# Designing a minibinder against an archaeal DUF3368 protein

A surface that mixes charged side chains, nonpolar patches and exposed backbone poses a chemical problem: a binder must cover the nonpolar parts while compensating the polar groups it strips of water. The DUF3368 domain-containing protein of a Candidatus Woesearchaeota archaeon presents such a site, approached here with a helical minibinder of 87 residues. All structures and outcomes are computational predictions, and none comes from an assay.

Target sequence: MEVLIADSSTIILLAKVTLLRTFAGEKNIVITRMVKAEVLKKKELEDAKIISALLQEKIITETQKKSEFQKLMDDFGIGAGEAETIASTYQERNIVATDDWRAIKACKTLGIKFITAIHCLIYLVKNGKLDKKMARAKLKTLEKYGRYDTEIIRDVKNIIEGEKNG

Starting binder sequence: MRSRELLKLLNKFLEIKNKEVRRRVVRILARAYKRYYGVPRSVEEIVERFMELDPEDLRRAMYIFLIRAAEKEDLKEFIEIVKEVNQ

Computed backbone of the complex, before any changes:
């Protein structure tokens, strides 16, 4: 099972669209210490409750490995959670899960593989873990909470409609 | 050499189409990247990733690792390669 190291932007989106548990059954999802602190800051929020429950159940996990990340913050203008997430890939060839445009730019510059919440949705549809009706509903929710170009949303709709739903 | 002069050399390098020259410079970049961030991956592994960068991403990586972060030896090697190609 591939390991995804996710920052706050993607974890929160997946929680908000209620795909985090389903996707964690397909991929090993890991977060860093700073990301855990960020996503659980406001414990009353529904996404924070979902994330907290999944951590308690050990369905998603927190890495204890430490990596220096201050230089990444300075070089790319990204937050501590994003920088720590990217730096954690230095020890292992993990894929970064991020929806932050500055973190995406950093990954591109550093030659680090990354995915977004929309990639997670597409993965679930293509692997038969989410039917077309549910995929359409989740995409509308992602569109509401995310910052996705109209062209990206159109392309994803075409992908969903082209899948064989059994 | 001043930062403005180094930026001119960077721009000149990015116009070079020779893959062997590009790989030599990218190897300098990969060594600097590995040293600067403490990346445990081999230099050759990093080179393969950096050879795949589009021009905009390569320019950004060069600026960070070669212009801002490089050791004196890396800068001298970069300058030598770019001047050699222009002969």
């Amino acid at each position: 099972m591939e390991v995804l190291i996710a920052d706050s932007s993607t974890i929160i989106l997946l929680a908000k669209v209620t795909l985090l548990r389903t996707f964690a059954g397909e991929k090993n999802i890991v977060i860093t210490r700073m990301v855990k602190a960020e996503v659980l800051k406001k414990k009353e929020l529904e996404d924070a409750k979902i994330i907290s429950a999944l951590l308690q159940e050990k369905i998603i996990t927190e890495t204890q490995k430490k990596s220096e990340f201050q230089k990444l913050m300075d070089d790319f203008g990204i937050g501590a959670g994003e920088a720590e997430t990217i730096a954690s890939t230095y020890q292992e060839r993990n894929i970064v899960a991020t929806d932050d445009w500055r973190a995406i730019k950093a990954c591109k510059t550093l030659g680090i593989k990354f995915i977004t919440a929309i990639h997670c949705l597409i993965y679930l549809v293509k692997n038969g873990k989410l039917d077309k009706k549910m995929a359409r509903a989740k995409l509308k929710t992602l569109e509401k909470y995310g910052r996705y170009d109209t062209e990206i949303i159109r392309d994803v709709k075409n992908i969903i409609e082209g899948e064989k739903n059994g | 050499m001043r930062s403005r002069e180094l930026l001119k050399l960077l721009n000149k390098f990015l116009e070079i189409k020779n893959k062997e020259v590009r790989r030599r410079v990218v190897r300098i970049l990969a060594r600097a990247y590995k040293r600067y961030y403490g990346v445990p991956r081999s230099v050759e592994e990093i080179v393969e990733r950096f050879m795949e960068l589009d021009p905009e991403d390569l320019r950004r990586a060069m600026y960070i690792f070669l212009i801002r972060a490089a050791e004196k030896e890396d800068l001298k090697e970069f300058i030598e390669i770019v001047k050699e190609v222009n002969q």

Mutations are always in the binder, and each variant is built from, and compared with, the best design so far.

## V39→T

Binder loop residue V39 rests against target Y90. Replacing it with threonine is predicted to be neutral, so the starting design stays. T39 keeps the contact, although binder R41 loses its hydrogen bond to the target's T89 backbone. Threonine's similar branched shape probably explains the tolerance.

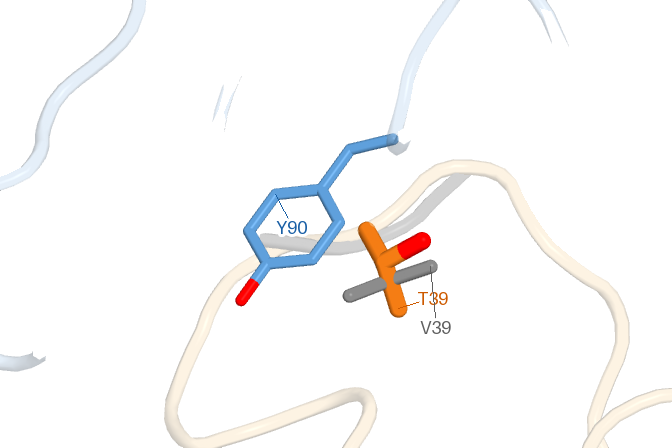
V39→T beside target Y90, with the old side chain in gray, the new one in orange and target residues in blue. Here and below, any dashes link polar atoms that lie close in one sampled model; some don't hold up in repeat predictions, and the text doesn't count them.

## D57→R

In binder helix 4, D57 lies against target K108. Reversing its charge is predicted to destabilize the complex severely. No reliable pose emerges, but repulsion between arginine and the lysine is a plausible cause.

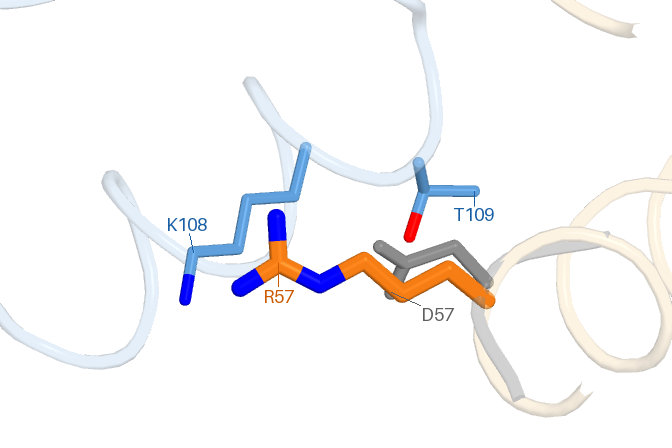
D57→R laid onto the earlier pose, near target K108 and T109.

## Y37→D

Y37, in binder helix 2, contacts target K71, L72 and Y90 and hydrogen-bonds to D75. Aspartate here is expected to reduce affinity greatly. The binder cannot be placed with confidence, probably because the mutation removes the ring and brings a negative charge toward target D75.

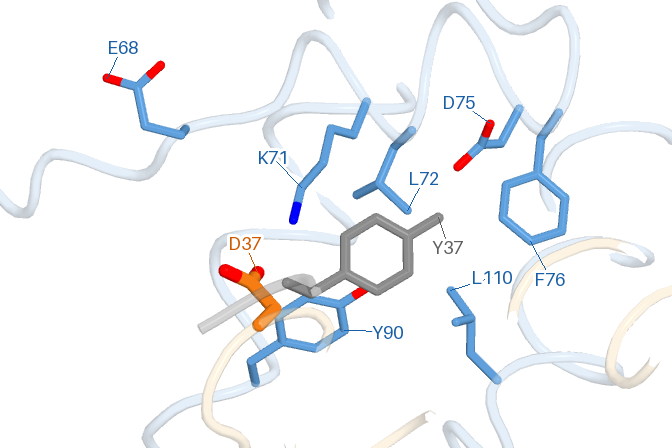
Y37→D among target residues including K71, L72, D75 and Y90.

## V39→N

Asparagine replaces the loop valine that touches target Y90. The mutation is predicted to diminish binding, and the pose is uncertain. Since polar threonine is tolerated, the loss of branching near the backbone may matter more than polarity alone.

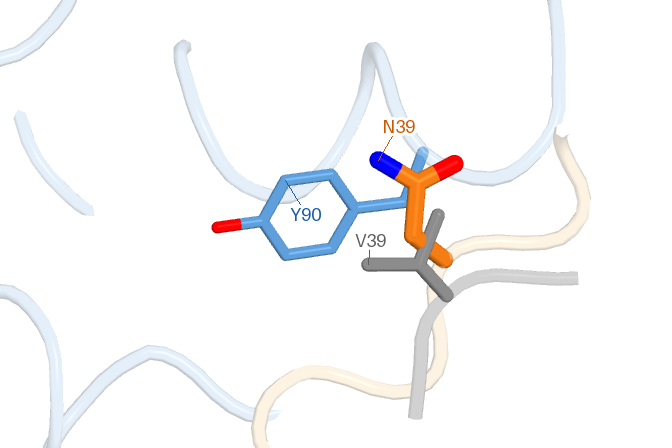
V39→N next to target Y90.

## Y37→F

This mutation keeps the ring of binder Y37 and removes the hydroxyl that bonds to target D75. It is predicted to be strongly deleterious. Although no dependable pose is available, the two substitutions at this position together suggest that the hydrogen bond is important.

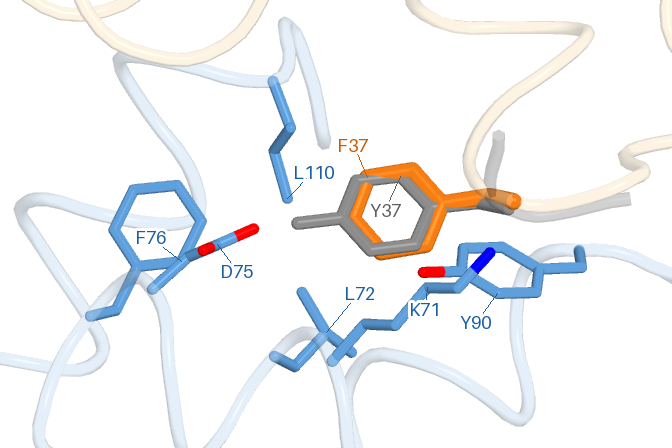
Y37→F with target K71, L72, D75, F76, Y90 and L110.

## R41→F

Binder loop residue R41 hydrogen-bonds to the backbone of target T89 and E92, close to the positive charge of R93. Phenylalanine is predicted to boost binding and is carried forward. Its ring lies against target Y90 and R93, while binder Y33 gains a hydrogen bond to the target's L110 backbone. Trading charge repulsion for aromatic packing likely outweighs the lost bonds.

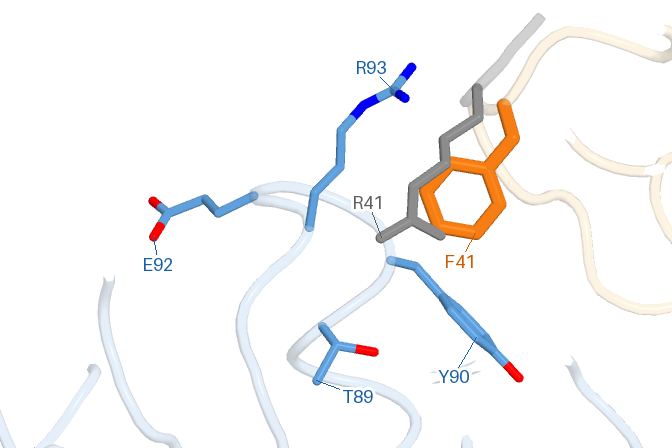
R41→F beside target T89, Y90, E92 and R93.

## F41→K + L53→G + E56→M

Binder F41 contacts target Y90 and R93, loop residue L53 grazes target K108 and T109, and E56 in helix 4 has no consistent partner. Together, the mutations are predicted to destabilize the complex greatly, leaving no trustworthy pose. Lysine may restore repulsion with target R93 and glycine may loosen the loop, but their effects cannot be separated.

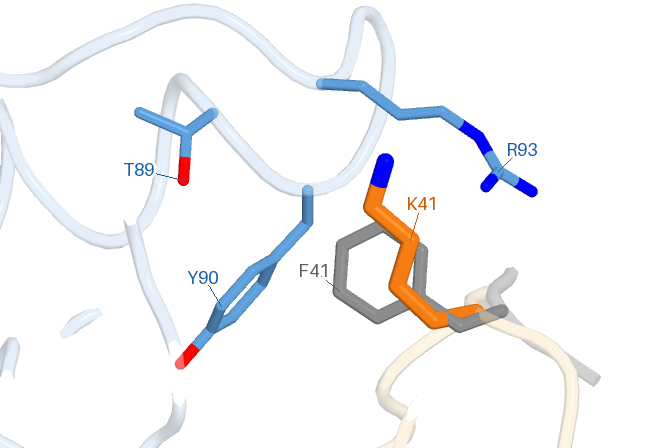
F41→K laid onto the earlier pose, near target T89, Y90 and R93.

## P40→A

In the best design so far, loop residue P40 touches target Y90. Alanine is expected to enhance affinity and is retained. A40 forms a backbone-to-backbone hydrogen bond with target Y90 and contacts Q91, while binder F41 exchanges target Y90 for E92. Proline lacks an amide hydrogen, so the gain plausibly comes from supplying that donor.

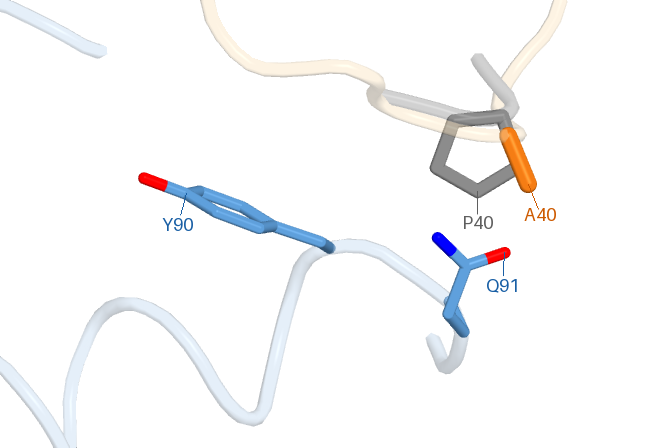
P40→A alongside target Y90 and Q91.

## F50→Y

F50, in binder helix 3, sits against target L110. Adding a hydroxyl is predicted to diminish binding sharply. Y50 contacts target T109 and L110 and bonds to the T109 backbone, but binder Y33 loses its hydrogen bond to target L110, and binder F65 its contact there. In these surroundings, accommodating the hydroxyl seems to disturb neighbouring interactions.

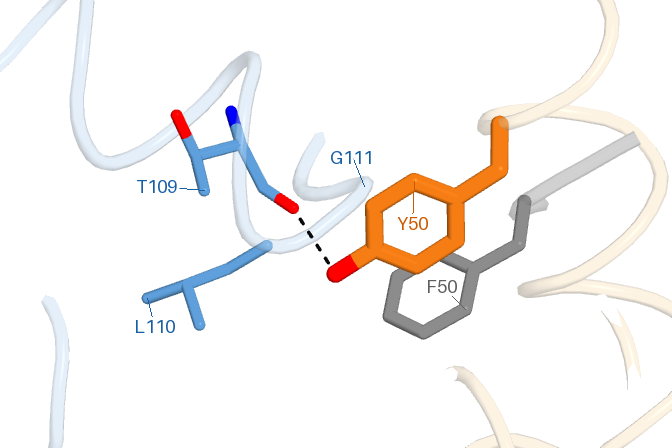
F50→Y near target T109, L110 and G111.

## F41→N

The binder's F41 ring now leans on target E92 and R93. Substituting asparagine is predicted to be highly deleterious. N41 only brushes target R93, G111 and I112, and binder Y33 loses its hydrogen bond. Removing the original positive charge thus appears insufficient without a broad packing surface.

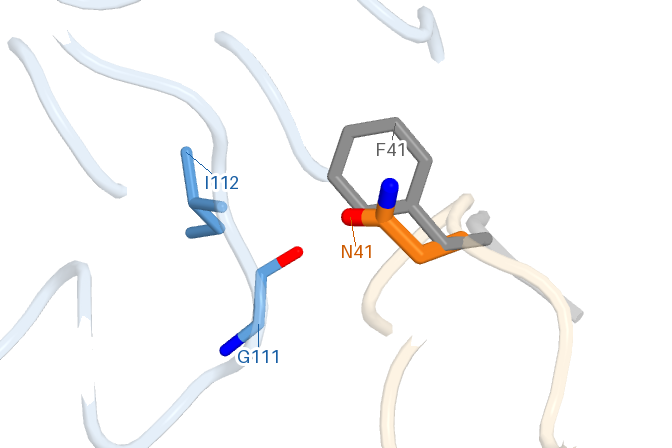
F41→N near target G111 and I112, with the old binder laid onto the new pose.

## V47→A + F50→Y + I64→F

In binder helix 3, V47 has no lasting target contact and F50 touches target L110; in helix 4, I64 touches target F76. The combination is predicted to stabilize the complex greatly and becomes the best design so far, retaining A40 and F41.

Y50 now hydrogen-bonds to the backbone of target T109, L110 and G111, while F64 spans target D75, F76 and T109. A47 still has no steady partner on the target. Because F50→Y alone is unfavorable, its effect may depend on its companions: alanine might make room for the tyrosine, or the larger ring at 64 might supply most of the gain. Neither is tested alone.

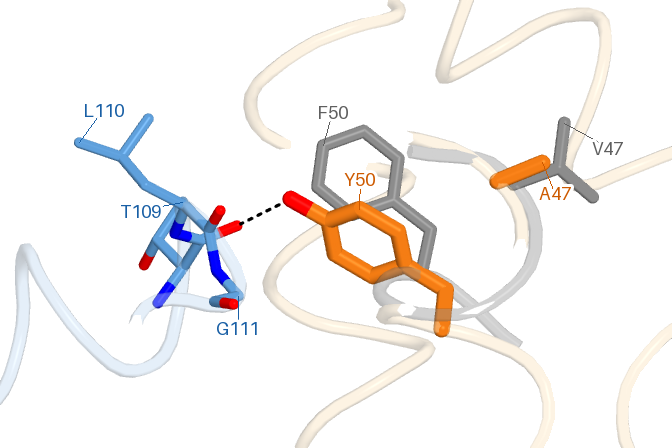
F50→Y and V47→A with target T109, L110 and G111.

## F41→N + R49→H + F64→Y

Binder F41 covers target Y90 through R93, and F64 meets target D75, F76 and T109. R49, in binder helix 3, bonds to the target's L110 backbone, touches G111 and lies near R93. This variant is expected to reduce affinity substantially. N41 and H49 both find backbone hydrogen bonds, but N41 covers less of the target loop and Y64 loses target D75. Reduced packing may be responsible, consistent with F41→N alone.

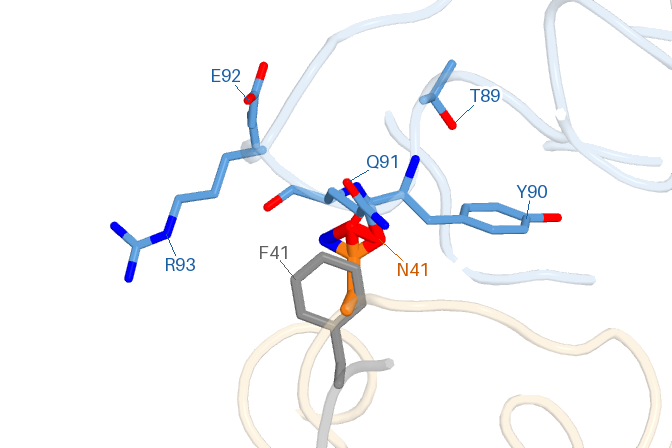
F41→N beside the target stretch from T89 to R93.

## Y37→F + A40→M + F41→N

Binder Y37 bonds to target D75 amid K71, L72, Y90 and L110. Binder A40 pairs with the target's Y90 backbone, and F41 covers the adjoining loop. Changing all three is predicted to destabilize the complex severely. The pose shifts: F37 contacts target L72, A87 and Y90 without the D75 bond, M40 has no stable contact, and N41 scarcely reaches the target. Two of these mutations are already unfavorable singly, so methionine's share is unknown.

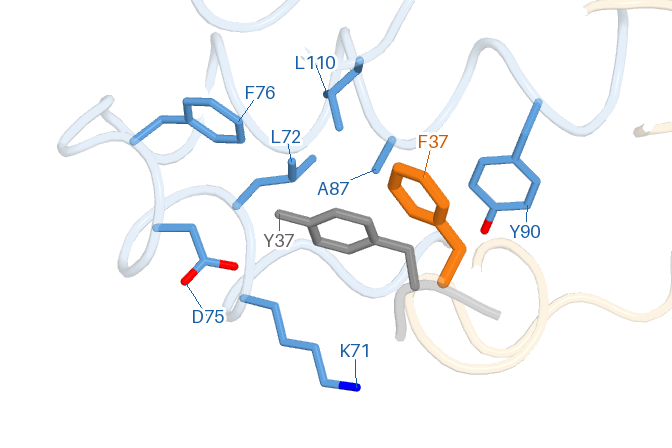
Y37→F among target residues including L72, D75, A87 and Y90.

## V39→M

A longer, flexible side chain replaces the binder valine beside target Y90. The change is predicted to be deleterious. M39 reaches both target Y90 and L110, but binder Y33 loses its bond to the L110 backbone. As with asparagine, valine's compact branched shape may simply fit better.

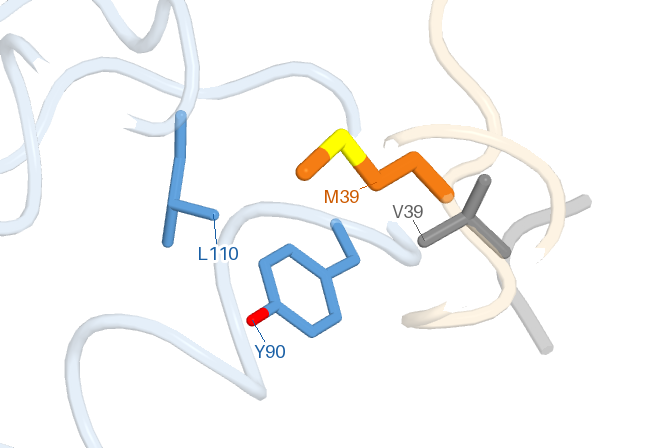
V39→M with target Y90 and L110.

## Y36→F + F64→V + F65→L

Y36, in binder helix 2, contacts and hydrogen-bonds to target K71 and D75. In helix 4, F64 meets target D75, F76 and T109, and F65 meets target L110. These mutations are predicted to diminish binding greatly, and no pose is well supported. Losing a hydroxyl and two rings could weaken both polar and nonpolar interactions, though no single mutation can be blamed.

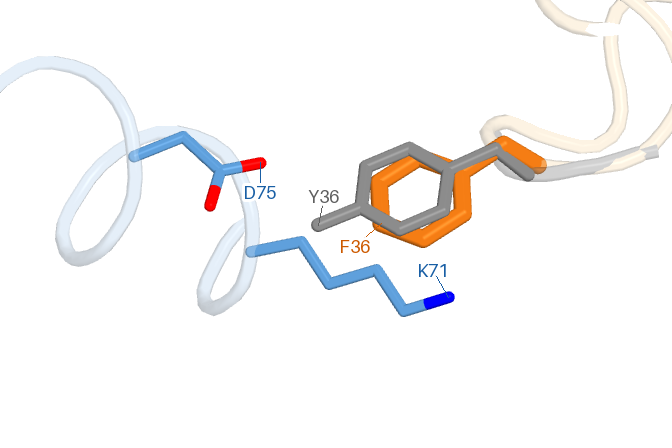
Y36→F near target K71 and D75.

## S3→L

S3, in binder helix 1, makes no persistent target contact. Leucine there is expected to reduce affinity sharply. L3 likewise has no steady partner, yet binder R49 and Y50 lose hydrogen bonds to the target backbone. The contacts do not explain this indirect effect.

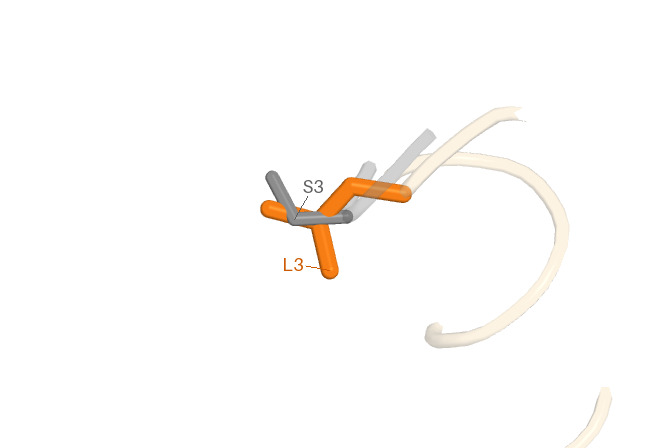
S3→L, with no target residue close enough to draw.

## The final design

The best design overall carries P40→A + R41→F + V47→A + F50→Y + I64→F. Its interface is modelled with confidence, and the mutations together are predicted to boost binding greatly over the start.

Final binder sequence: MRSRELLKLLNKFLEIKNKEVRRRVVRILARAYKRYYGVAFSVEEIAERYMELDPEDLRRAMYFFLIRAAEKEDLKEFIEIVKEVNQ

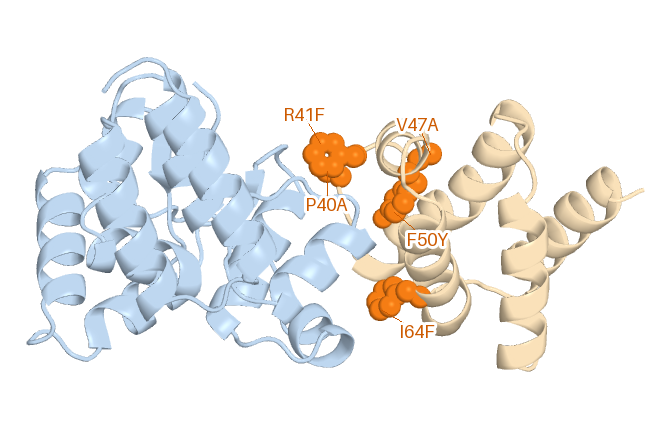
The final complex, with the target pale blue, the binder pale orange and side chains that differ from the start as orange spheres.

## What this target wants from a binder

Around target D75, the predictions favor hydrogen bonds from binder Y36 and Y37, accompanied by a salt bridge from R68. Of these, only Y37 is tested alone, and its hydroxyl appears essential. Along target Y90 to R93, they favor a compact branched residue at binder position 39, alanine with its free backbone amide at 40, and an aromatic ring at 41.

Around target F76 and T109 to G111, the favored arrangement combines binder Y50 and F64 with A47, while Y33, R49 and F65 engage target L110. The predictions argue against introducing Y50 alone, placing arginine at binder position 57, using arginine or asparagine at 41, or using asparagine or methionine at 39. Leucine at binder position 3 is also disfavored, despite lying away from the interface.